User: The target is thioredoxin from Acroporidae.

Target sequence: MLEFEGSEKEYEHILKSYPDKLLVIDFFAEWCGPCRHMKPCLRECDEKYPEIVIVKVDVDANEAVANKENIEVMPTFIFYKNGMKLGEFSGSSKEALMNKIQEFLNDK

Starting nanobody, numbered sequentially along the chain: QVQLQESGGGLVQAGGSLRLSCAASGSISSFPYLGWYRQAPGKQRELVAVIHGRYTSIADSVKGRFTISRDNAKNTVYLQMDSLRPEDTAVYYCNAGDSGPEGGQYWGQGTQVTVSS

Modelled complex:
């Protein structure tokens, strides 16, 4: 898993840096209990799916990026492939996260 | 020392609504963390909803049914609880303060919410 800290331009560069991999962008905060609850599921997904790249973005350290993505609800997961946004969901449902990952991995 | 006092609990039928209020002895605008927790008998206390600055986080089990809000002029935090279910039965606690792994440092005494079928 990658921990991102940087500018909006550096963020946009990261979105394109992993050709043909599914990027799972985890917007979190240290004060967010539901965010911490998702951590074991994220670790499991990272180990199980070599086709994904999980990028963690602390909203308190990355205000510009959080604003760019209009983050208001924690946690929020945004899915990218080759710089294109595929979708997002907010909340702490492990089942919902895994279903989204599988959905986008099966998307041709 | 900040004191928090919950009110608005009670007995309600399933499908009904309640609004919980939490009055603070100090200004709530000075706290980054404002939230509601609940504890059902025999269970661990769990987060229901939190406001942290411009961000919110809400428990998956109440998403779409419960809404947290604040009124700085009245120095009060609210939990609007709609479409109540028997499993929402618990003691509800107001929480505020500086943010930490388990929430803010100040807790109310709790208010009982009981949802009958």
């Amino acid at each position: 898993m990658l921990e991102f800290e940087g500018s909006e331009k550096e963020y946009e560069h990261i979105l394109k840096s992993y050709p043909d991999k599914l990027l799972v962008i985890d917007f979190f905060a240290e004060w967010c209990g539901p965010c911490r609850h998702m951590k074991p599921c994220l670790r499991e997904c990272d180990e199980k799916y070599p086709e994904i790249v999980i990028v963690k973005v602390d909203v308190d350290a990355n205000e510009a990026v959080a604003n760019k993505e209009n983050i208001e609800v924690m946690p929020t997961f945004i899915f990218y492939k080759n710089g294109m946004k595929l979708g997002e969901f907010s909340g702490s449902s492990k089942e919902a996260l895994m279903n989204k990952i599988q959905e986008f991995l099966n998307d041709k | 020392q900040v004191q928090l006092q919950e009110s608005g609990g009670g007995l309600v039928q399933a499908g009904g609504s309640l609004r919980l209020s939490c009055a603070a002895s100090g200004s709530i605008s000075s706290f980054p963390y404002l939230g509601w927790y609940r504890q059902a008998p025999g269970k661990q206390r769990e987060l229901v909803a939190v406001i942290h600055g411009r961000y919110t986080s809400i428990a998956d089990s109440v998403k779409g049914r419960f809404t947290i809000s604040r009124d700085n002029a009245k120095n009060t935090v609210y939990l609007q609880m709609d479409s109540l279910r028997p499993e929402d039965t618990a003691v509800y606690y107001c929480n505020a303060g500086d943010s930490g792994p388990e929430g803010g440092q100040y807790w109310g005494q709790g208010t009982q919410v009981t949802v009958s079928s």

Model: The structures and binding effects described here may be plausible, but all are computed and none is measured.

User: The first trial is T56L, in CDR2. What happens?

Model: The swap is predicted to be harmless, and the starting design remains the reference. Binder Thr56 and Leu56 both hydrogen-bond to target Glu72 and Met74, backbone to backbone, which probably leaves the side chain little to do.

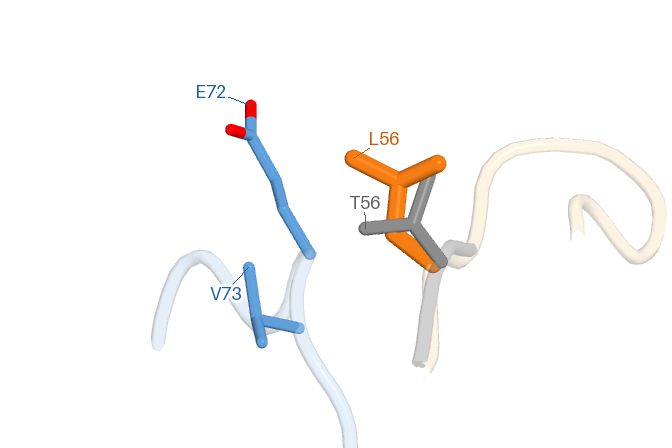
T56L near target Glu72 and Val73, with the old side chain gray, the new one orange and target residues blue. In every panel, a dashed line is a polar contact in that particular model; the text goes by what most predictions agree on, which may be fewer bonds.

User: What about Y55K/T56A/E102L?

Model: Predicted affinity is far lower, and the model cannot place the binder reliably. In the reference, binder Tyr55 lies against target Trp31, Val59, Ile71, Glu72 and Met74, while CDR3's Glu102 only grazes target Arg36. Losing that broad ring is a plausible cause, though the swaps are not separated.

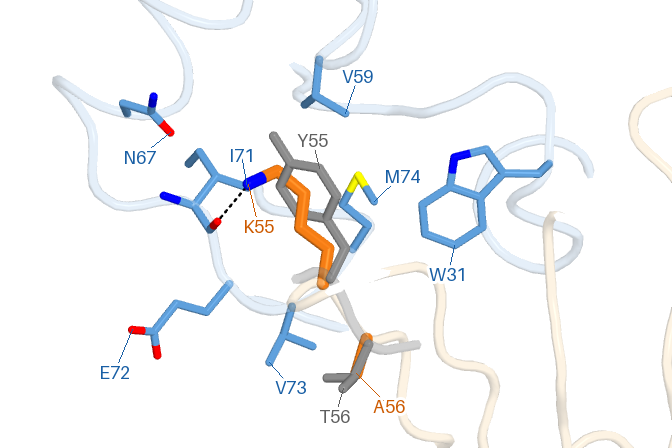
Y55K/T56A with target Trp31, Val59, Ile71, Glu72 and Met74.

User: And H52K/T56A/S57A, all in CDR2?

Model: This is expected to be a stronger binder, and it becomes the reference. Binder Lys52 keeps histidine's contact with target Trp31 and adds a salt bridge to target Asp60. Ala56 retains the backbone bonds, while Ala57 trades serine's hydrogen bond and packing at target Met74 for contact with Cys32. Binder Tyr55 also reaches target Ala66. The new charge pair may help, but the credit belongs to the set.

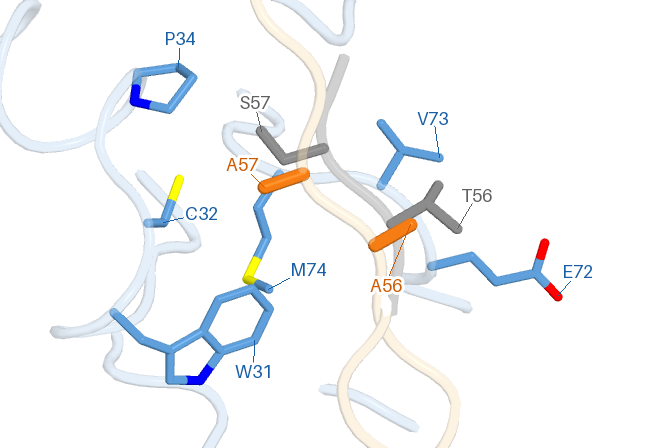
T56A/S57A with target Trp31, Cys32, Glu72 and Met74.

User: How does Y55I/A56R/A57L compare?

Model: It is predicted to be very damaging. Binder Ile55 misses target Ala66 and Ile71, which tyrosine reached, and Arg56 merely keeps the backbone bonds. Leu57 adds target Trp31 and Pro34, but the binder's Leu47 loses Pro34 and its Arg54 loses a hydrogen bond to Ile71. Less reach at 55 and more bulk at 57 may unsettle the loop.

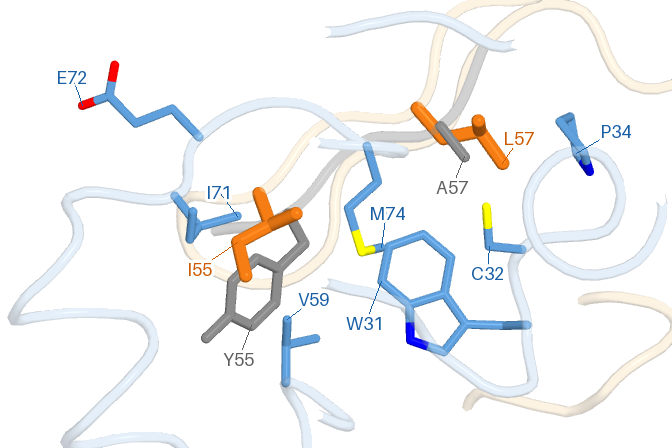
Y55I/A57L with target Trp31, Pro34, Val59, Ile71 and Met74.

User: What does G100I do in CDR3?

Model: It is predicted to diminish binding. Isoleucine, like glycine, hardly meets target Trp31. Binder Glu102 gains a salt bridge to target Arg36, but binder Ser99 comes off Trp31. The loop may need glycine's flexibility.

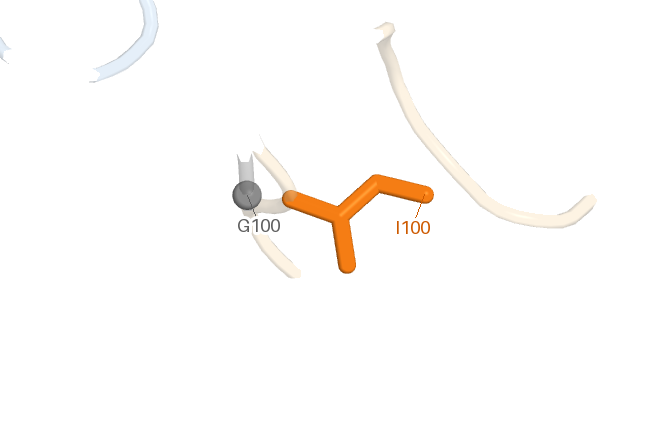
G100I, with no target residue near enough to draw.

User: And G100Y?

Model: Predicted affinity is much lower. Binder Tyr100 rests against target Trp31 and Cys32 and hydrogen-bonds to the backbone of Trp31 and Gly33. However, binder Ser99 leaves Trp31, and binder Pro101 loses its backbone bond to target Arg36. The ring seems to gain its contacts by displacing its neighbors.

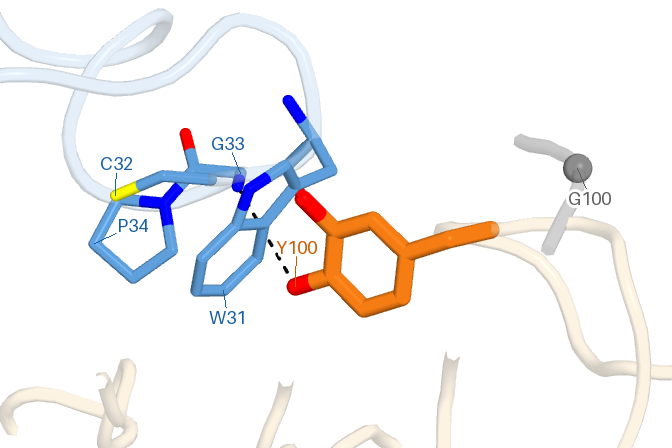
G100Y with target Trp31, Cys32, Gly33 and Pro34, the old binder overlaid on the new pose.

User: Next is A56V/A59E/P101A.

Model: The set is predicted to be tolerated, with no gain, so the reference stays. Binder Val56 keeps the backbone bonds, and Glu59 brushes target Pro34 as alanine does. Ala101 gives up proline's bond to target Arg36, and binder Ser99 loses Trp31, so neither contact appears indispensable.

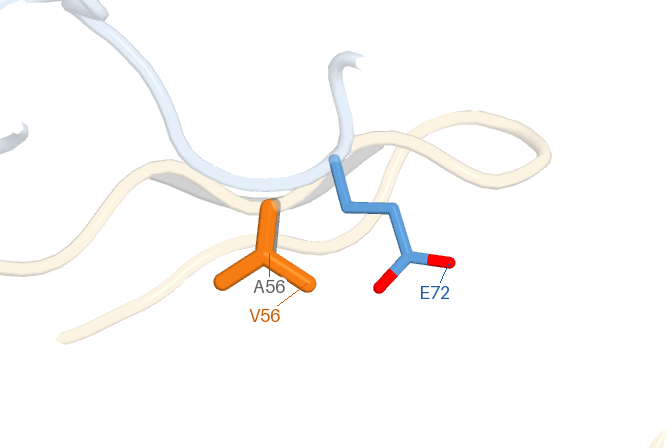
A56V beside target Glu72.

User: What comes of V50I/Y55M/P101F?

Model: A weaker binder is expected. Binder Ile50 still meets target Trp31, but Met55 keeps only target Val59 from tyrosine's broad patch. Phe101 exchanges the Arg36 bond for packing against target Glu30 and Trp31, and binder Leu47 and Ser99 lose their contacts. The poorly covered patch around 55 is one likely cost.

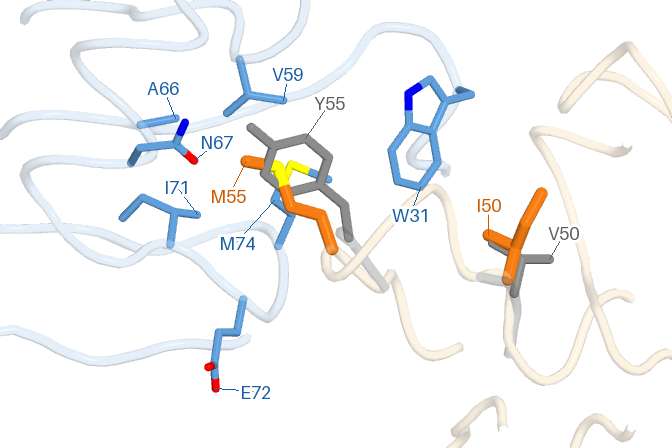
V50I/Y55M with target Trp31, Val59, Ala66, Ile71 and Met74.

User: And A59F alone?

Model: It is predicted to be very harmful. Binder Phe59 presses on target Pro34, which alanine only skims, while binder Leu47 loses that same proline. Binder Ser99 and Pro101 also lose their former contacts. The ring may compete with Leu47 and shift the binder.

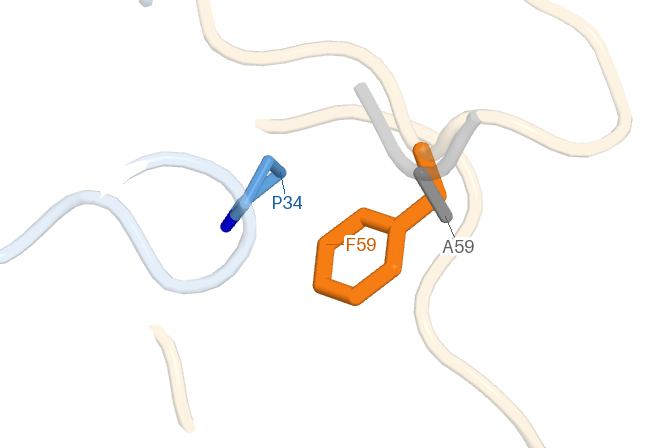
A59F beside target Pro34.

User: What about V50W?

Model: Predicted affinity is drastically lower, and no trustworthy binding arrangement emerges. Binder Val50 sits directly against target Trp31, where there is probably no room for a second bulky indole ring.

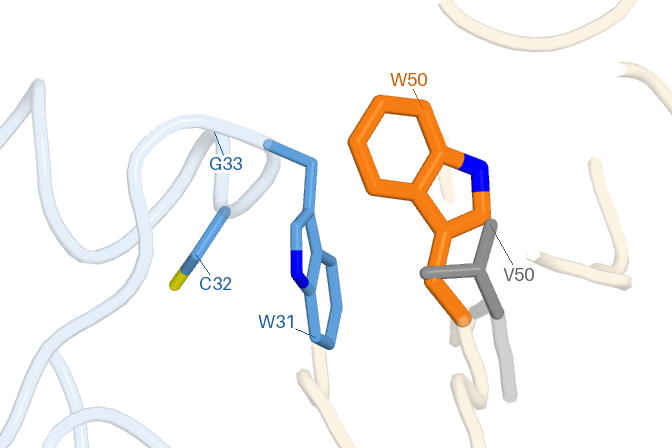
V50W with target Trp31, Cys32 and Gly33.

User: How does R54S/Y55N/A56Y fare?

Model: It is predicted to diminish binding. Binder Ser54 loses arginine's hydrogen bonds to target Asn67 and Ile71. Asn55 bonds to the Ile71 backbone and keeps Trp31 and Met74, but misses Val59 and Ala66. Tyr56 adds packing against target Glu72 and Val73, apparently too little to offset its shortened neighbors.

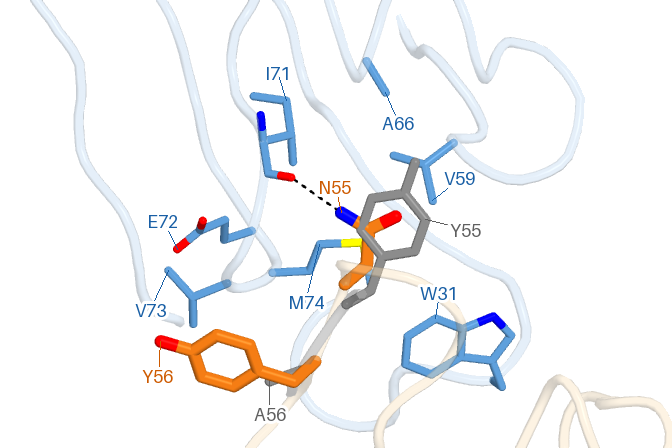
Y55N/A56Y with target Trp31, Val59, Ile71, Glu72, Val73 and Met74.

User: What does Y33L do in CDR1?

Model: It is predicted to boost binding, and it is carried into the reference. Tyrosine and leucine at this binder position both lie against target Trp31, so the contacts don't explain the gain. The smaller nonpolar side chain may simply fit better.

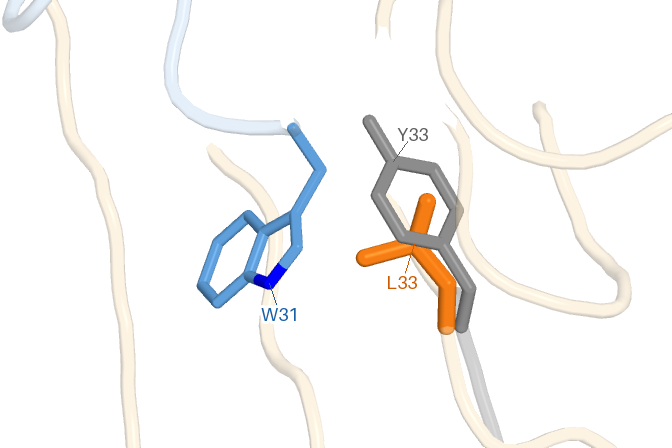
Y33L beside target Trp31.

User: And S99N/G100E/P101D?

Model: Predicted affinity is lower. Binder Asn99 stays on target Trp31, Glu100 finds no lasting partner, and Asp101 replaces proline's backbone bond with a salt bridge to target Arg36. That charge pair does not carry the set, perhaps because Gly100 is again lost.

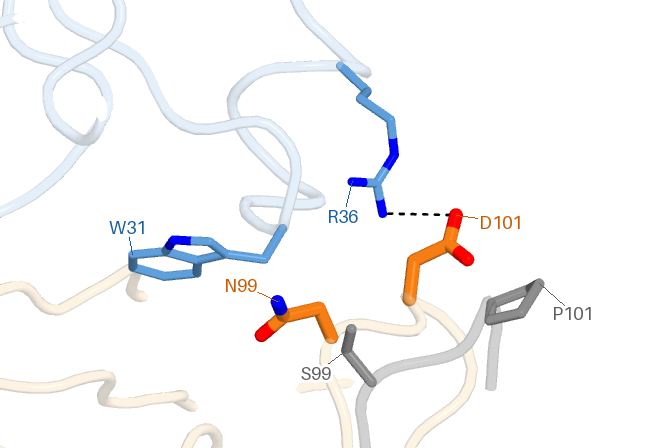
S99N/P101D with target Trp31 and Arg36, the old binder overlaid on the new pose.

User: Next is L33G/S99A/P101W.

Model: This is expected to be a far weaker binder. Binder positions 33 and 99 both lose target Trp31, and the salt bridge from binder Lys52 to target Asp60 disappears. Trp101 leaves target Arg36 to bond with Trp31's backbone and lean on target Gly33. Stripping away the packing around Trp31 plausibly outweighs those additions.

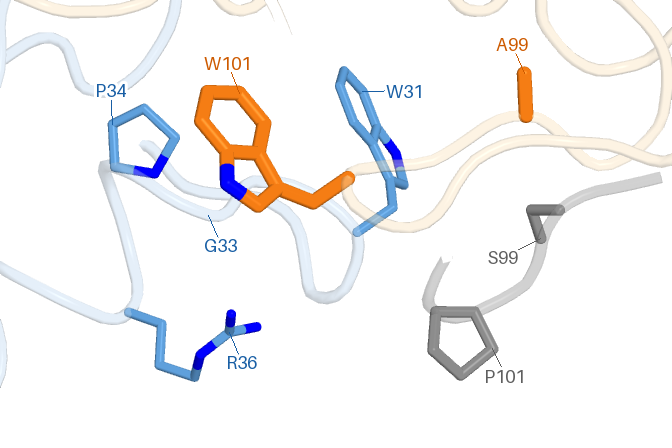
S99A/P101W with target Trp31, Gly33 and Arg36, the old binder overlaid on the new pose.

User: What about A56L/S99L/P101K?

Model: The combination is predicted to be harmful. Binder Leu56 adds contact with target Val73, and Lys101 keeps the backbone bond to target Arg36 while lying against it. Leu99 has less contact with target Trp31 than serine does. That loosening, or putting two positive charges together, could be responsible.

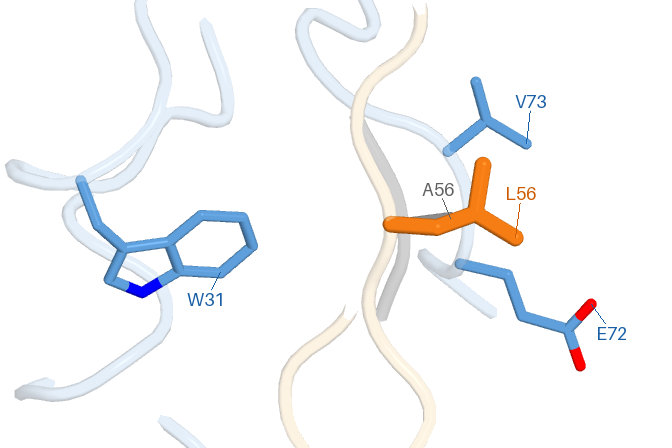
A56L with target Trp31, Glu72 and Val73.

User: And Y55R/I58F/S99A?

Model: It is predicted to be advantageous and becomes the reference. Binder Arg55 covers much of tyrosine's patch, adding a salt bridge to target Glu63 and hydrogen bonds to Asn67 and the Ile71 backbone, a bond that binder Arg54 gives up. Phe58 settles against target Val73, which isoleucine only grazes, and Ala99 keeps Trp31. Arginine's long stem and flat, charged tip seem suited to this partly nonpolar, partly polar surface, although its share is not isolated.

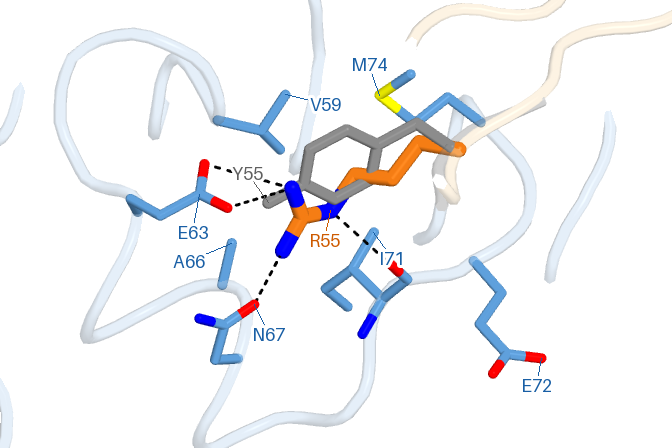
Y55R with target Val59, Glu63, Asn67, Ile71 and Met74.

User: What happens with K52V?

Model: Predicted affinity is lower. Binder Val52 still touches target Trp31 but cannot form the salt bridge to target Asp60, and binder Leu33 loses Trp31 too. This lone swap supports a real role for lysine, probably through both reach and charge.

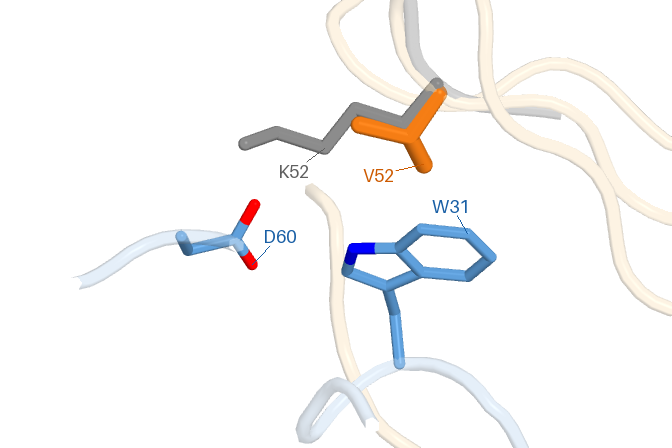
K52V with target Trp31 and Asp60.

User: How about K52R/R55V/A56S?

Model: It is predicted to diminish binding sharply. Binder Arg52 preserves the bridge to target Asp60, and Ser56 adds a hydrogen bond to target Glu72's backbone. Val55, however, keeps only target Trp31 and Met74 and loses all of arginine's polar contacts, making it the likeliest cause.

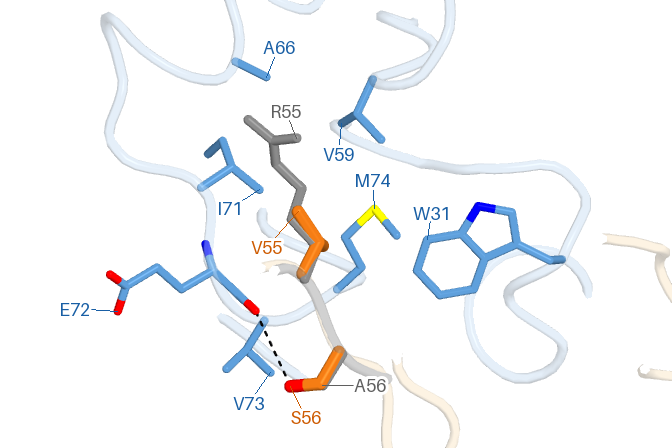
R55V/A56S with target Trp31, Val59, Ile71, Glu72 and Met74.

User: And R54Y?

Model: The swap is predicted to be harmless, and the reference stays. Binder Arg54 now only skirts target Asn67 and Glu72. Tyrosine hydrogen-bonds to the first and rests on the second, yet these additions bring no clear predicted benefit.

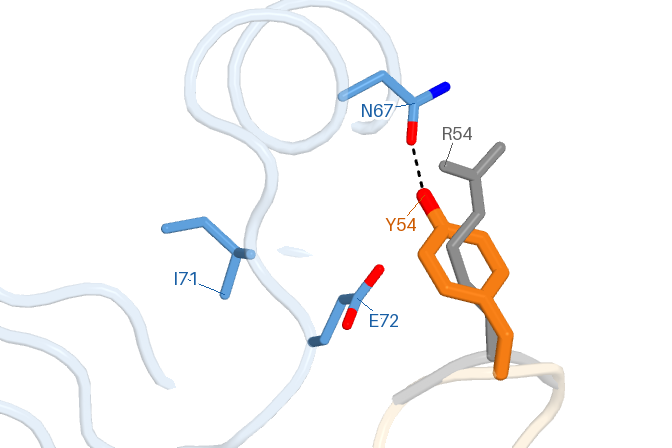
R54Y with target Asn67, Ile71 and Glu72.

User: Which design is best overall, and what does this target want?

Model: The best carries Y33L/H52K/Y55R/T56A/S57A/I58F/S99A. It has a confidently modelled interface and is expected to be a much stronger binder than the start.

Its sequence: QVQLQESGGGLVQAGGSLRLSCAASGSISSFPLLGWYRQAPGKQRELVAVIKGRRAAFADSVKGRFTISRDNAKNTVYLQMDSLRPEDTAVYYCNAGDAGPEGGQYWGQGTQVTVSS

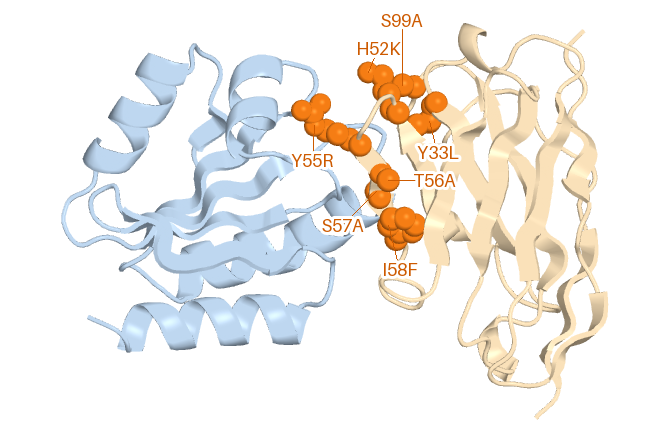
The final complex, with the target pale blue, the binder pale orange and side chains that differ from the start as orange spheres.

The predictions favor surrounding target Trp31 with modest side chains, here binder Leu33, Val50 and Ala99, plus Lys52, whose positive tip reaches target Asp60. At binder position 55 they favor a long side chain with a flat, polar end. Tyrosine or arginine spans the patch around target Val59, Ile71 and Met74, and arginine also engages Glu63 and Asn67. Every set with another residue there, even lysine, has lower predicted affinity.

Binder position 56 holds target Glu72 and Met74 through its backbone and accepts several side chains. Nearby, the preferred design places a small Ala57 against target Cys32 and Pro34, Phe58 on Val73 and framework Leu47 on Pro34, while framework Asp60 and Lys63 meet the target from Ser90 to Ser93.

The predictions disfavor large rings at binder positions 50 and 59, short side chains at 52 and 55, and replacing Gly100. New contacts appear to be worth little when they displace existing ones.